Design review of a nanobody against a Pseudomonadota AAA domain-containing protein

The starting design was a 126-residue nanobody that sat across helices and loops of its target, an AAA domain-containing protein from Pseudomonadota.

Target: MVCATDRYDVCVIDTNPNPDIRYAAAMIAADHVLSPIQLNQEAIDGIGALFNHARYGLGKIKATFNPNLNFMGILPNLVEPTPFQRNNFAQIVRHFPQHLLEIQSMPKLFALIQKRSVIAEAQASGQFVADMRKTAARDTWREIKPVLDLIARKLSKEA

Starting design: QVQLVESGGGPVEAGGSLRLSCAASGRTSDIYVMAWFRQAPGKEREFLSVLNDLAGVKSIADSVKGRFTMSRDPAKITVYLQMNGLKPEDTAVYYCAALRWSRYNNGDVSLSDFDWGQGTQVTVSS

In silico complex, binder last:
Amino acid sequence: MVCATDRYDVCVIDTNPNPDIRYAAAMIAADHVLSPIQLNQEAIDGIGALFNHARYGLGKIKATFNPNLNFMGILPNLVEPTPFQRNNFAQIVRHFPQHLLEIQSMPKLFALIQKRSVIAEAQASGQFVADMRKTAARDTWREIKPVLDLIARKLSKEA
Amino acid sequence: QVQLVESGGGPVEAGGSLRLSCAASGRTSDIYVMAWFRQAPGKEREFLSVLNDLAGVKSIADSVKGRFTMSRDPAKITVYLQMNGLKPEDTAVYYCAALRWSRYNNGDVSLSDFDWGQGTQVTVSS
């Protein structure tokens, strides 16, 4: 995707999960990285590699190509309140608390996106959840808006 | 629904100690965090402590830091508030609260989003 930089304040680059030249180019060009993850063991095992992978890790990219790259955080996505996901979330909080997005300090709470069918419906119909005219969409927007506001604030601090 | 029952309150002399308990029942698998609050007469409800049960991450209010300690029973959905060095200004109704995952909406958490216990009275005499 090519962004017209003189017409926009922010460019969003959505990478695929496979490390290749396009993945590396995106990391070299970006000012900020946000890492959505699902709360499964494969994604959690991959957090270490996100930072420390010898070729495509954030540590390598920052050291060699983009010293100003800012890791914004890890954002748990498609969250469901199951014992499996709760245990996996606890592992992230225990080992990588500095990488989670703190949404509130007292009590300390972290940003997350719960699994909601209306989000999938919005994707399928090409709509924003905020524009949909149904109760489930309004409730879901109230859940995700604070996360988007936090991200926007972090982007503004760098601008 | 989650039901919360506090116990262990009562009268205590200044400098004394109490241990409050809160037992959770019902759909406890939905609990994201458990917390202690208190409310003195004529004052707003004050946050004291929170425990994310899954991670063991604790936060405690500065006003009681060093005197109050929150813990849990790993075998049960029960949390405790150990209160040492009690002062007359600690006199309040102490509430156990739980925030369910289904009610969590990313930092717009209000007091109405919690499930609340009935409260237990702590009275510290001088």
């Amino acid at each position: 995707m090519v962004c017209a930089t003189d017409r926009y304040d922010v460019c969003v680059i959505d990478t695929n999960p496979n490390p290749d030249i396009r993945y590396a180019a995106a990391m070299i060009a970006a000012d900020h990285v946000l890492s959505p993850i699902q709360l499964n063991q494969e994604a959690i095992d991959g957090i270490g590699a996100l930072f420390n992978h010898a070729r495509y890790g954030l540590g390598k990219i920052k050291a060699t190509f983009n010293p100003n790259l800012n890791f914004m955080g890890i954002l748990p996505n498609l969250v469901e309140p199951t014992p499996f996901q709760r245990n996996n979330f606890a592992q992230i909080v225990r080992h990588f608390p500095q990488h989670l997005l703190e949404i509130q300090s007292m009590p300390k709470l972290f940003a997350l996106i719960q699994k909601r069918s209306v989000i999938a419906e919005a994707q399928a119909s090409g709509q924003f959840v905020a524009d949909m005219r149904k109760t489930a969409a309004r409730d879901t927007w109230r859940e995700i808006k604070p996360v988007l506001d936090l991200i926007a604030r972090k982007l503004s601090k760098e601008a | 629904q989650v039901q919360l029952v506090e116990s262990g309150g009562g009268p205590v002399e200044a400098g004394g100690s109490l241990r409050l308990s809160c037992a959770a029942s019902g759909r406890t698998s939905d609990i994201y965090v458990m917390a202690w609050f208190r409310q003195a007469p004529g004052k707003e409800r004050e946050f004291l402590s929170v425990l994310n049960d899954l991670a063991g991450v604790k936060s405690i209010a500065d006003s009681v830091k060093g005197r109050f300690t929150m813990s849990r029973d790993p075998a049960k959905i029960t949390v405790y508030l150990q209160m040492n060095g009690l002062k007359p200004e600690d006199t309040a109704v102490y509430y156990c609260a739980a925030l369910r995952w289904s009610r969590y909406n990313n930092g717009d958490v209000s007091l109405s989003d919690f499930d609340w216990g009935q409260g237990t009275q702590v009275t510290v005499s001088s």

Numbering is sequential along each chain, without an antibody scheme. In the binder's CDR3, Trp101 lay among target Val79, Pro81 and Phe89, while Tyr104 and Asn106 hydrogen-bonded to the target's backbone. CDR2 met target Arg86, Val93 and Pro107, with further contacts from Tyr32 in CDR1 and Phe47 in the framework. All structures and effects on binding described here were computed, and none was measured.

1. W101D replaced the CDR3 tryptophan that lay against target Val79, Pro81, Arg86, Phe89 and Leu112 and bonded through its backbone to Gln114. The mutation tended to worsen predicted binding and was dropped. The variant could not be placed reliably, probably because a small, charged side chain suited this largely hydrophobic patch poorly.

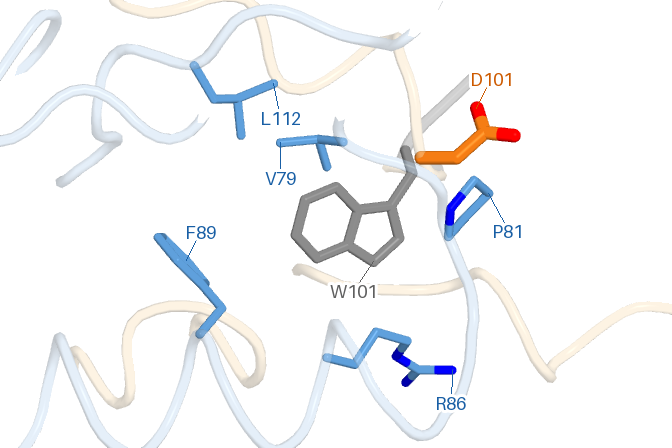
W101D overlaid on the earlier pose, with the old side chain gray, the new one orange, and target Val79, Pro81, Arg86, Phe89 and Leu112 blue. Throughout, dashed lines are the polar contacts of just the one model drawn; a bond that most other predictions lack is treated as absent in the text.

2. K58W changed a CDR2 lysine that had no consistent contact. Compared with the starting design, this binder showed a large gain in predicted affinity and became the best design so far. Trp58 rested on target Val93 and Lys108 and hydrogen-bonded to the Lys108 backbone. The added packing, and perhaps the removal of a positive charge near Lys108, apparently outweighed contacts lost elsewhere.

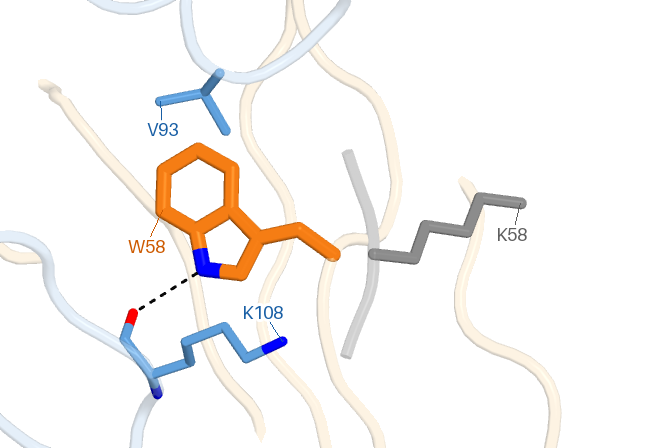
K58W in the new pose, beside target Val93 and Lys108.

3. N105G removed a CDR3 side chain that only grazed target Gln114 and Glu143. Its effect on predicted binding was strongly detrimental, so Asn105 stayed. Gly105 brushed target Arg142 and Glu143, while binder Trp58 lost its hydrogen bond and binder Phe114 left target Pro107. The faint local contacts did not explain so large a loss; glycine may have loosened the loop.

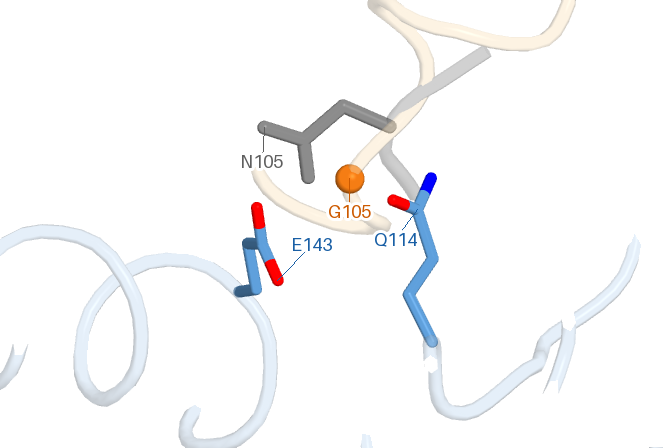
N105G near target Gln114 and Glu143.

4. S29D altered a CDR1 serine in marginal contact with target Arg86. The mutation is worth a look because it left predicted binding about the same, and it was not kept. Asp29 bonded to Arg86 through its backbone, an interaction that needs no acidic side chain.

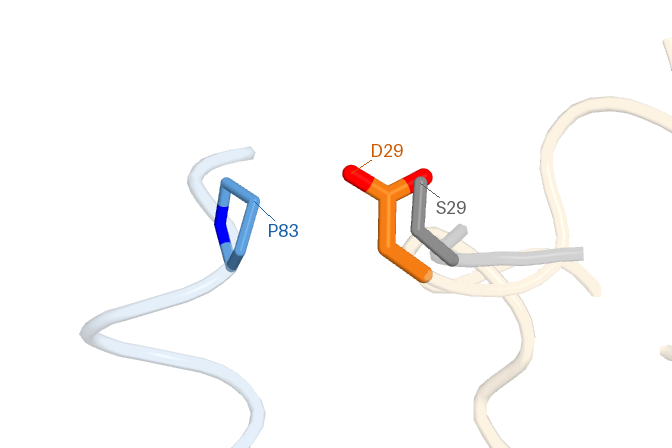
S29D near target Pro83.

5. W101D/Y104S replaced two CDR3 aromatics. Trp101 had covered the target patch around Val79 and Phe89 and bonded to the backbone of Glu80 and Thr82. Tyr104 had lain on target Leu109 and Leu112, with hydrogen bonds to Phe110 and Gln114. The outcome was a large loss of predicted binding, and the pair was discarded. No dependable pose emerged. Lost aromatic packing was the likely cause, though this design did not separate the two mutations.

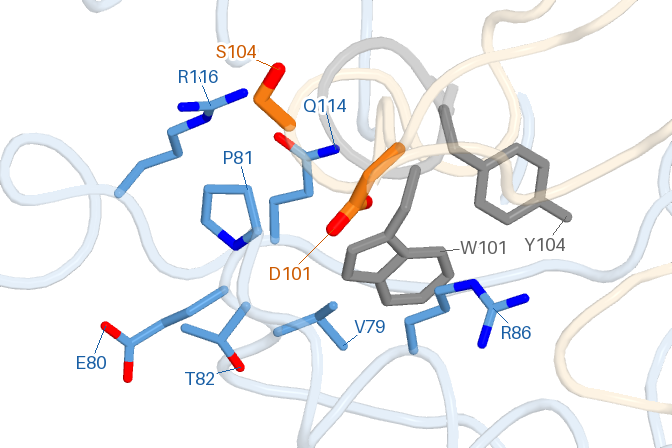
W101D/Y104S overlaid on the earlier pose, with target residues including Val79, Pro81, Arg86 and Gln114.

6. Consider S102I, at a CDR3 serine that just reached target Pro81. It tended to worsen predicted binding and was set aside. Ile102 packed against target Pro81 and Gln114, and binder Tyr32 regained target Leu109, but Trp58 lost its hydrogen bond. The extra bulk may have nudged the binder out of a better fit.

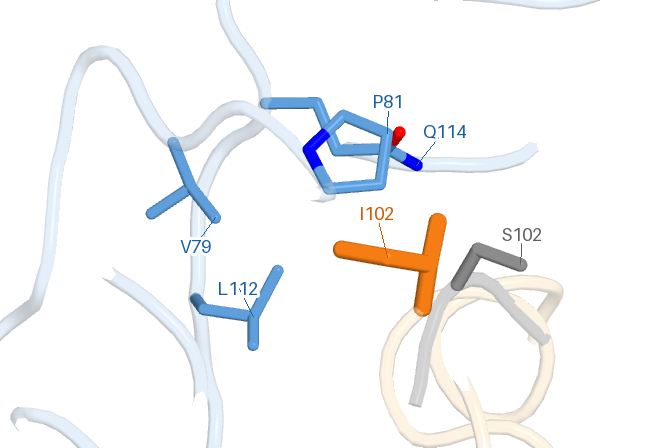
S102I in the new pose, with target Val79, Pro81, Leu112 and Gln114.

7. N105G/N106S changed neighboring CDR3 asparagines. Asn105 had skimmed target Gln114 and Glu143, while Asn106 had bonded to the backbone of target Leu112 and touched Val147. Relative to the best design so far, this binder showed a large loss of predicted affinity and was dropped. Gly105 held no steady contact, and Ser106 scarcely reached Glu143. Since N105G alone had been very costly, the share due to N106S was unclear.

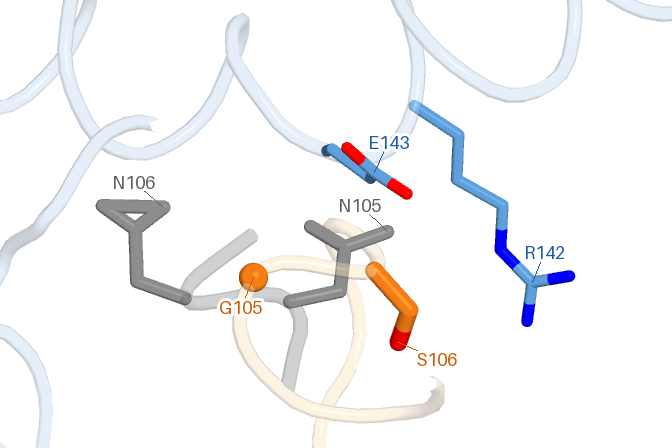
N105G/N106S in the new pose, near target Arg142 and Glu143.

8. S59L replaced a CDR2 serine that rested against target Lys108. The effect on modelled binding was strongly detrimental, and the leucine was not kept. With no reliable pose, contacts offered no explanation, though a larger, nonpolar side chain may have been a poor neighbor for the lysine.

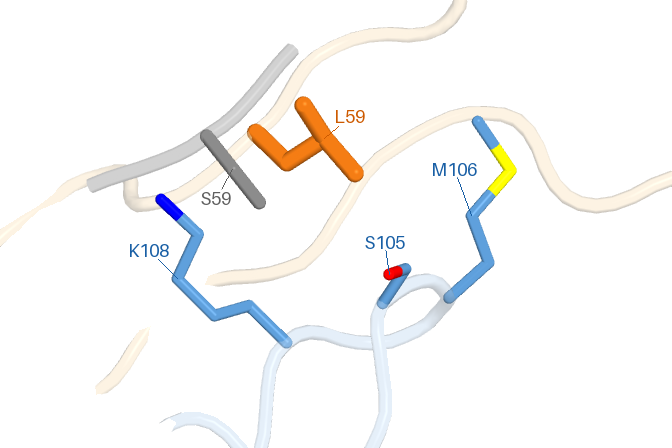
S59L with target Ser105, Met106 and Lys108.

9. Y32D exchanged the CDR1 tyrosine lying on target Phe89 for aspartate. It deserves attention because it sharply impaired predicted binding, so Tyr32 remained. The variant's position was uncertain. A carboxylate presumably could not replace an aromatic ring against this hydrophobic surface.

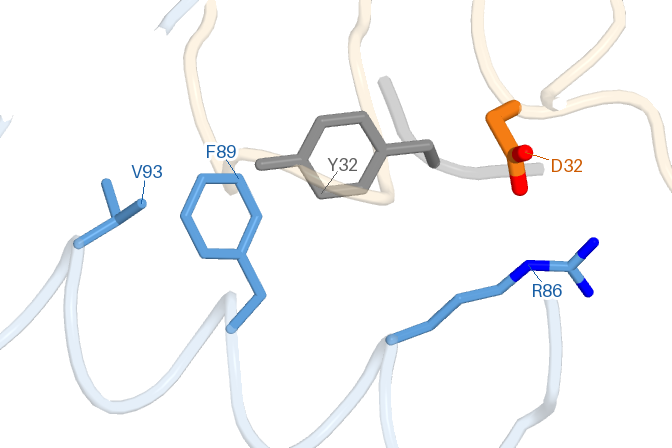
Y32D with target Arg86, Phe89 and Val93.

10. N52Y/N106K changed CDR2 Asn52, which grazed target Arg86 and Ala90, and CDR3 Asn106, which held the target's Leu112 backbone and touched Val147. The outcome was no real change in predicted binding, and neither mutation was carried forward. Tyr52 packed against target Val93 and Phe110 and bonded to the Lys108 backbone, while Lys106 only brushed Arg142 and Glu143. Binder Trp58 gave up its Val93 contact and Lys108 bond, so gains and losses may have cancelled.

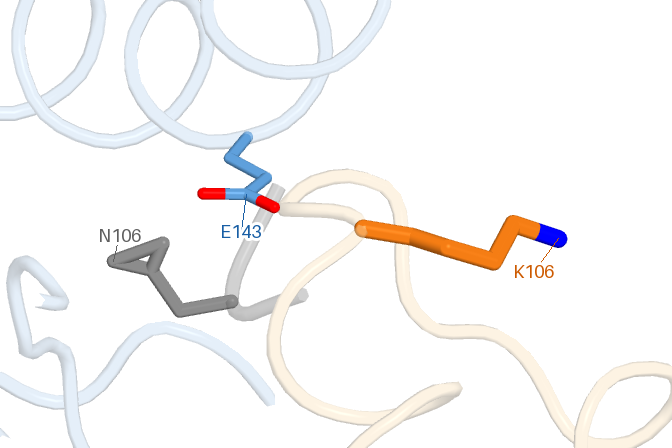
N106K in the new pose, near target Glu143.

11. Consider S59D, which put an acid in place of the CDR2 serine against target Lys108. It tended to improve predicted binding and joined K58W in the best design so far. Asp59 still lay against Lys108, and binder Tyr104 lost its backbone bond to target Gln114. Charge complementarity could explain why aspartate helped where leucine hurt, although no salt bridge appeared.

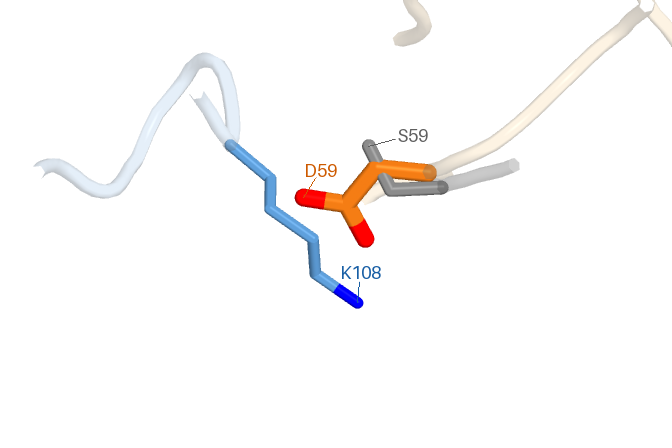
S59D beside target Lys108.

12. W58N removed the CDR2 tryptophan, which by then lay on target Val93 and Phe110 and bonded to the Lys108 backbone. Against the best design so far, this binder showed a large loss of predicted affinity, so Trp58 stayed. Asn58 found no lasting contact, and binder Ala55 came away from Val93. New packing elsewhere, on target Leu109 and Val79, evidently did not compensate. Like the original lysine, asparagine probably lacked the broad nonpolar face this site favored.

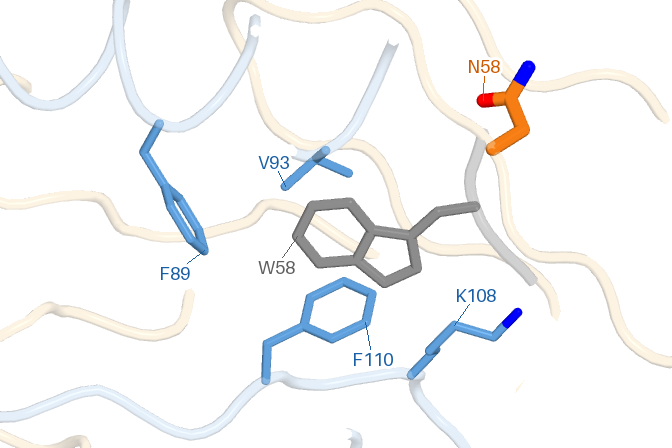
W58N with target Phe89, Val93, Lys108 and Phe110.

13. L54F/G107S changed CDR2 Leu54, which touched target Asn87 and Ala90 and bonded through its backbone to Arg94, and CDR3 Gly107, which skimmed target Ile103 and Gln104. The effect on predicted binding was favorable, and both mutations were kept. The pose shifted, placing Phe54 against target Leu39, Val79, Pro81, Gln85, Arg86 and Phe89, the patch Trp101 had covered earlier. Binder Asp53 gained a salt bridge with Arg86, and Asn52 a bond to the target's Lys108 backbone, while Tyr32 left Phe89. Ser107 only brushed target Ile103, Leu109 and Pro146. The rearranged packing plausibly explained the gain, but neither mutation was tested alone.

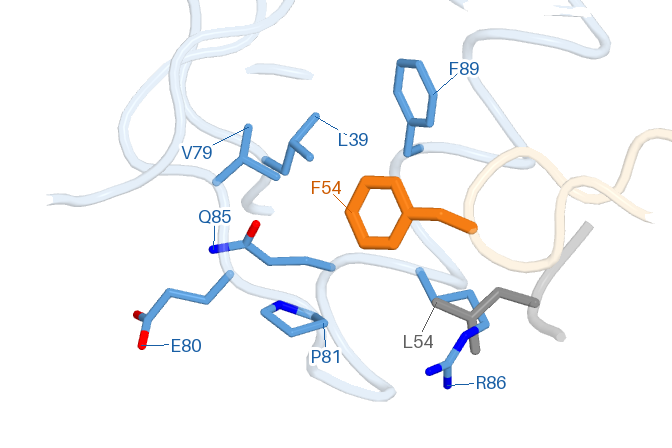
L54F in the new pose, with target residues including Leu39, Val79, Pro81, Arg86 and Phe89.

14. Y104G removed the CDR3 ring that lay on target Leu109 and Leu112 and bonded to the Phe110 backbone. It merits a look because it severely impaired predicted binding, and it was rejected. Gly104 made only glancing contact with target Gln114 and Glu143. Binder Phe54 and Asn105 picked up Leu112, but apparently could not make up for the lost ring and hydrogen bond.

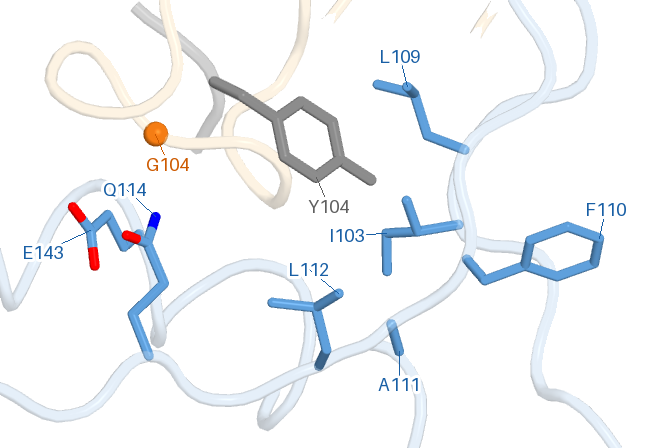
Y104G with target residues including Leu109, Phe110, Leu112, Gln114 and Glu143.

15. N106R replaced the CDR3 asparagine that bonded to the backbone of target Leu112 and Glu143 and touched Val147. The outcome was a large loss of predicted binding, and Asn106 was retained. Arg106 lay against target Arg142 and Glu143, close to the like charge of Arg142. Lost hydrogen bonds and repulsion probably both contributed. Lysine had been tolerated here, but only alongside N52Y in an earlier design, which may have masked a cost.

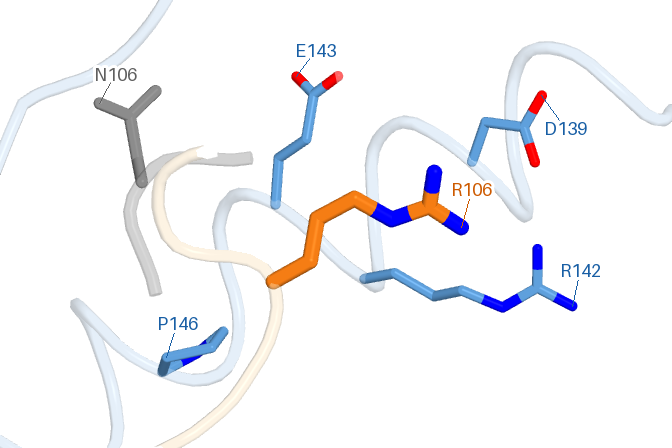
N106R in the new pose, with target Asp139, Arg142, Glu143 and Pro146.

The best design overall was design 13, carrying L54F/K58W/S59D/G107S. Its interface was modelled with confidence, and its predicted binding was far better than that of the starting design.

Final design: QVQLVESGGGPVEAGGSLRLSCAASGRTSDIYVMAWFRQAPGKEREFLSVLNDFAGVWDIADSVKGRFTMSRDPAKITVYLQMNGLKPEDTAVYYCAALRWSRYNNSDVSLSDFDWGQGTQVTVSS

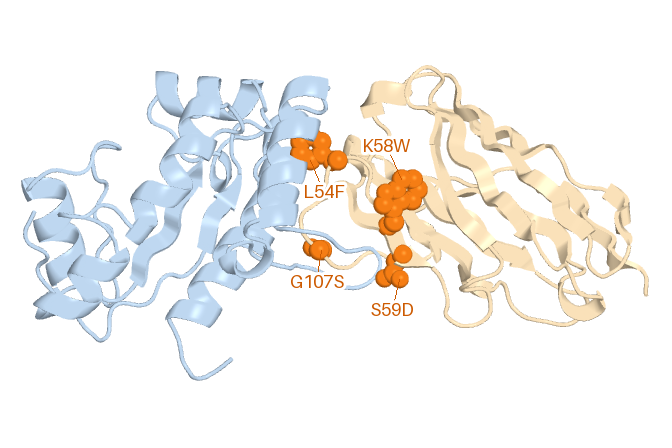
The final complex, with the target pale blue, the binder pale orange and the side chains of L54F/K58W/S59D/G107S as orange spheres.

The predictions favored aromatic side chains on this target's hydrophobic surfaces. Binder Phe54 and Trp101 shared the patch around target Val79 and Pro81, edged by the salt bridge from binder Asp53 to target Arg86, while Tyr104 and Tyr32 met target Leu109. Tryptophan was strongly preferred at binder position 58, although it had no steady contact in the final pose and was not retested there. The polar positions favored aspartate at 59 and asparagine at 105 and 106, with Asn52 and Asn106 bonding to the target's backbone. The predictions argued against trading the interface aromatics for small or charged residues, and against leucine at 59, isoleucine at 102, glycine at 105 and arginine at 106 beside target Arg142.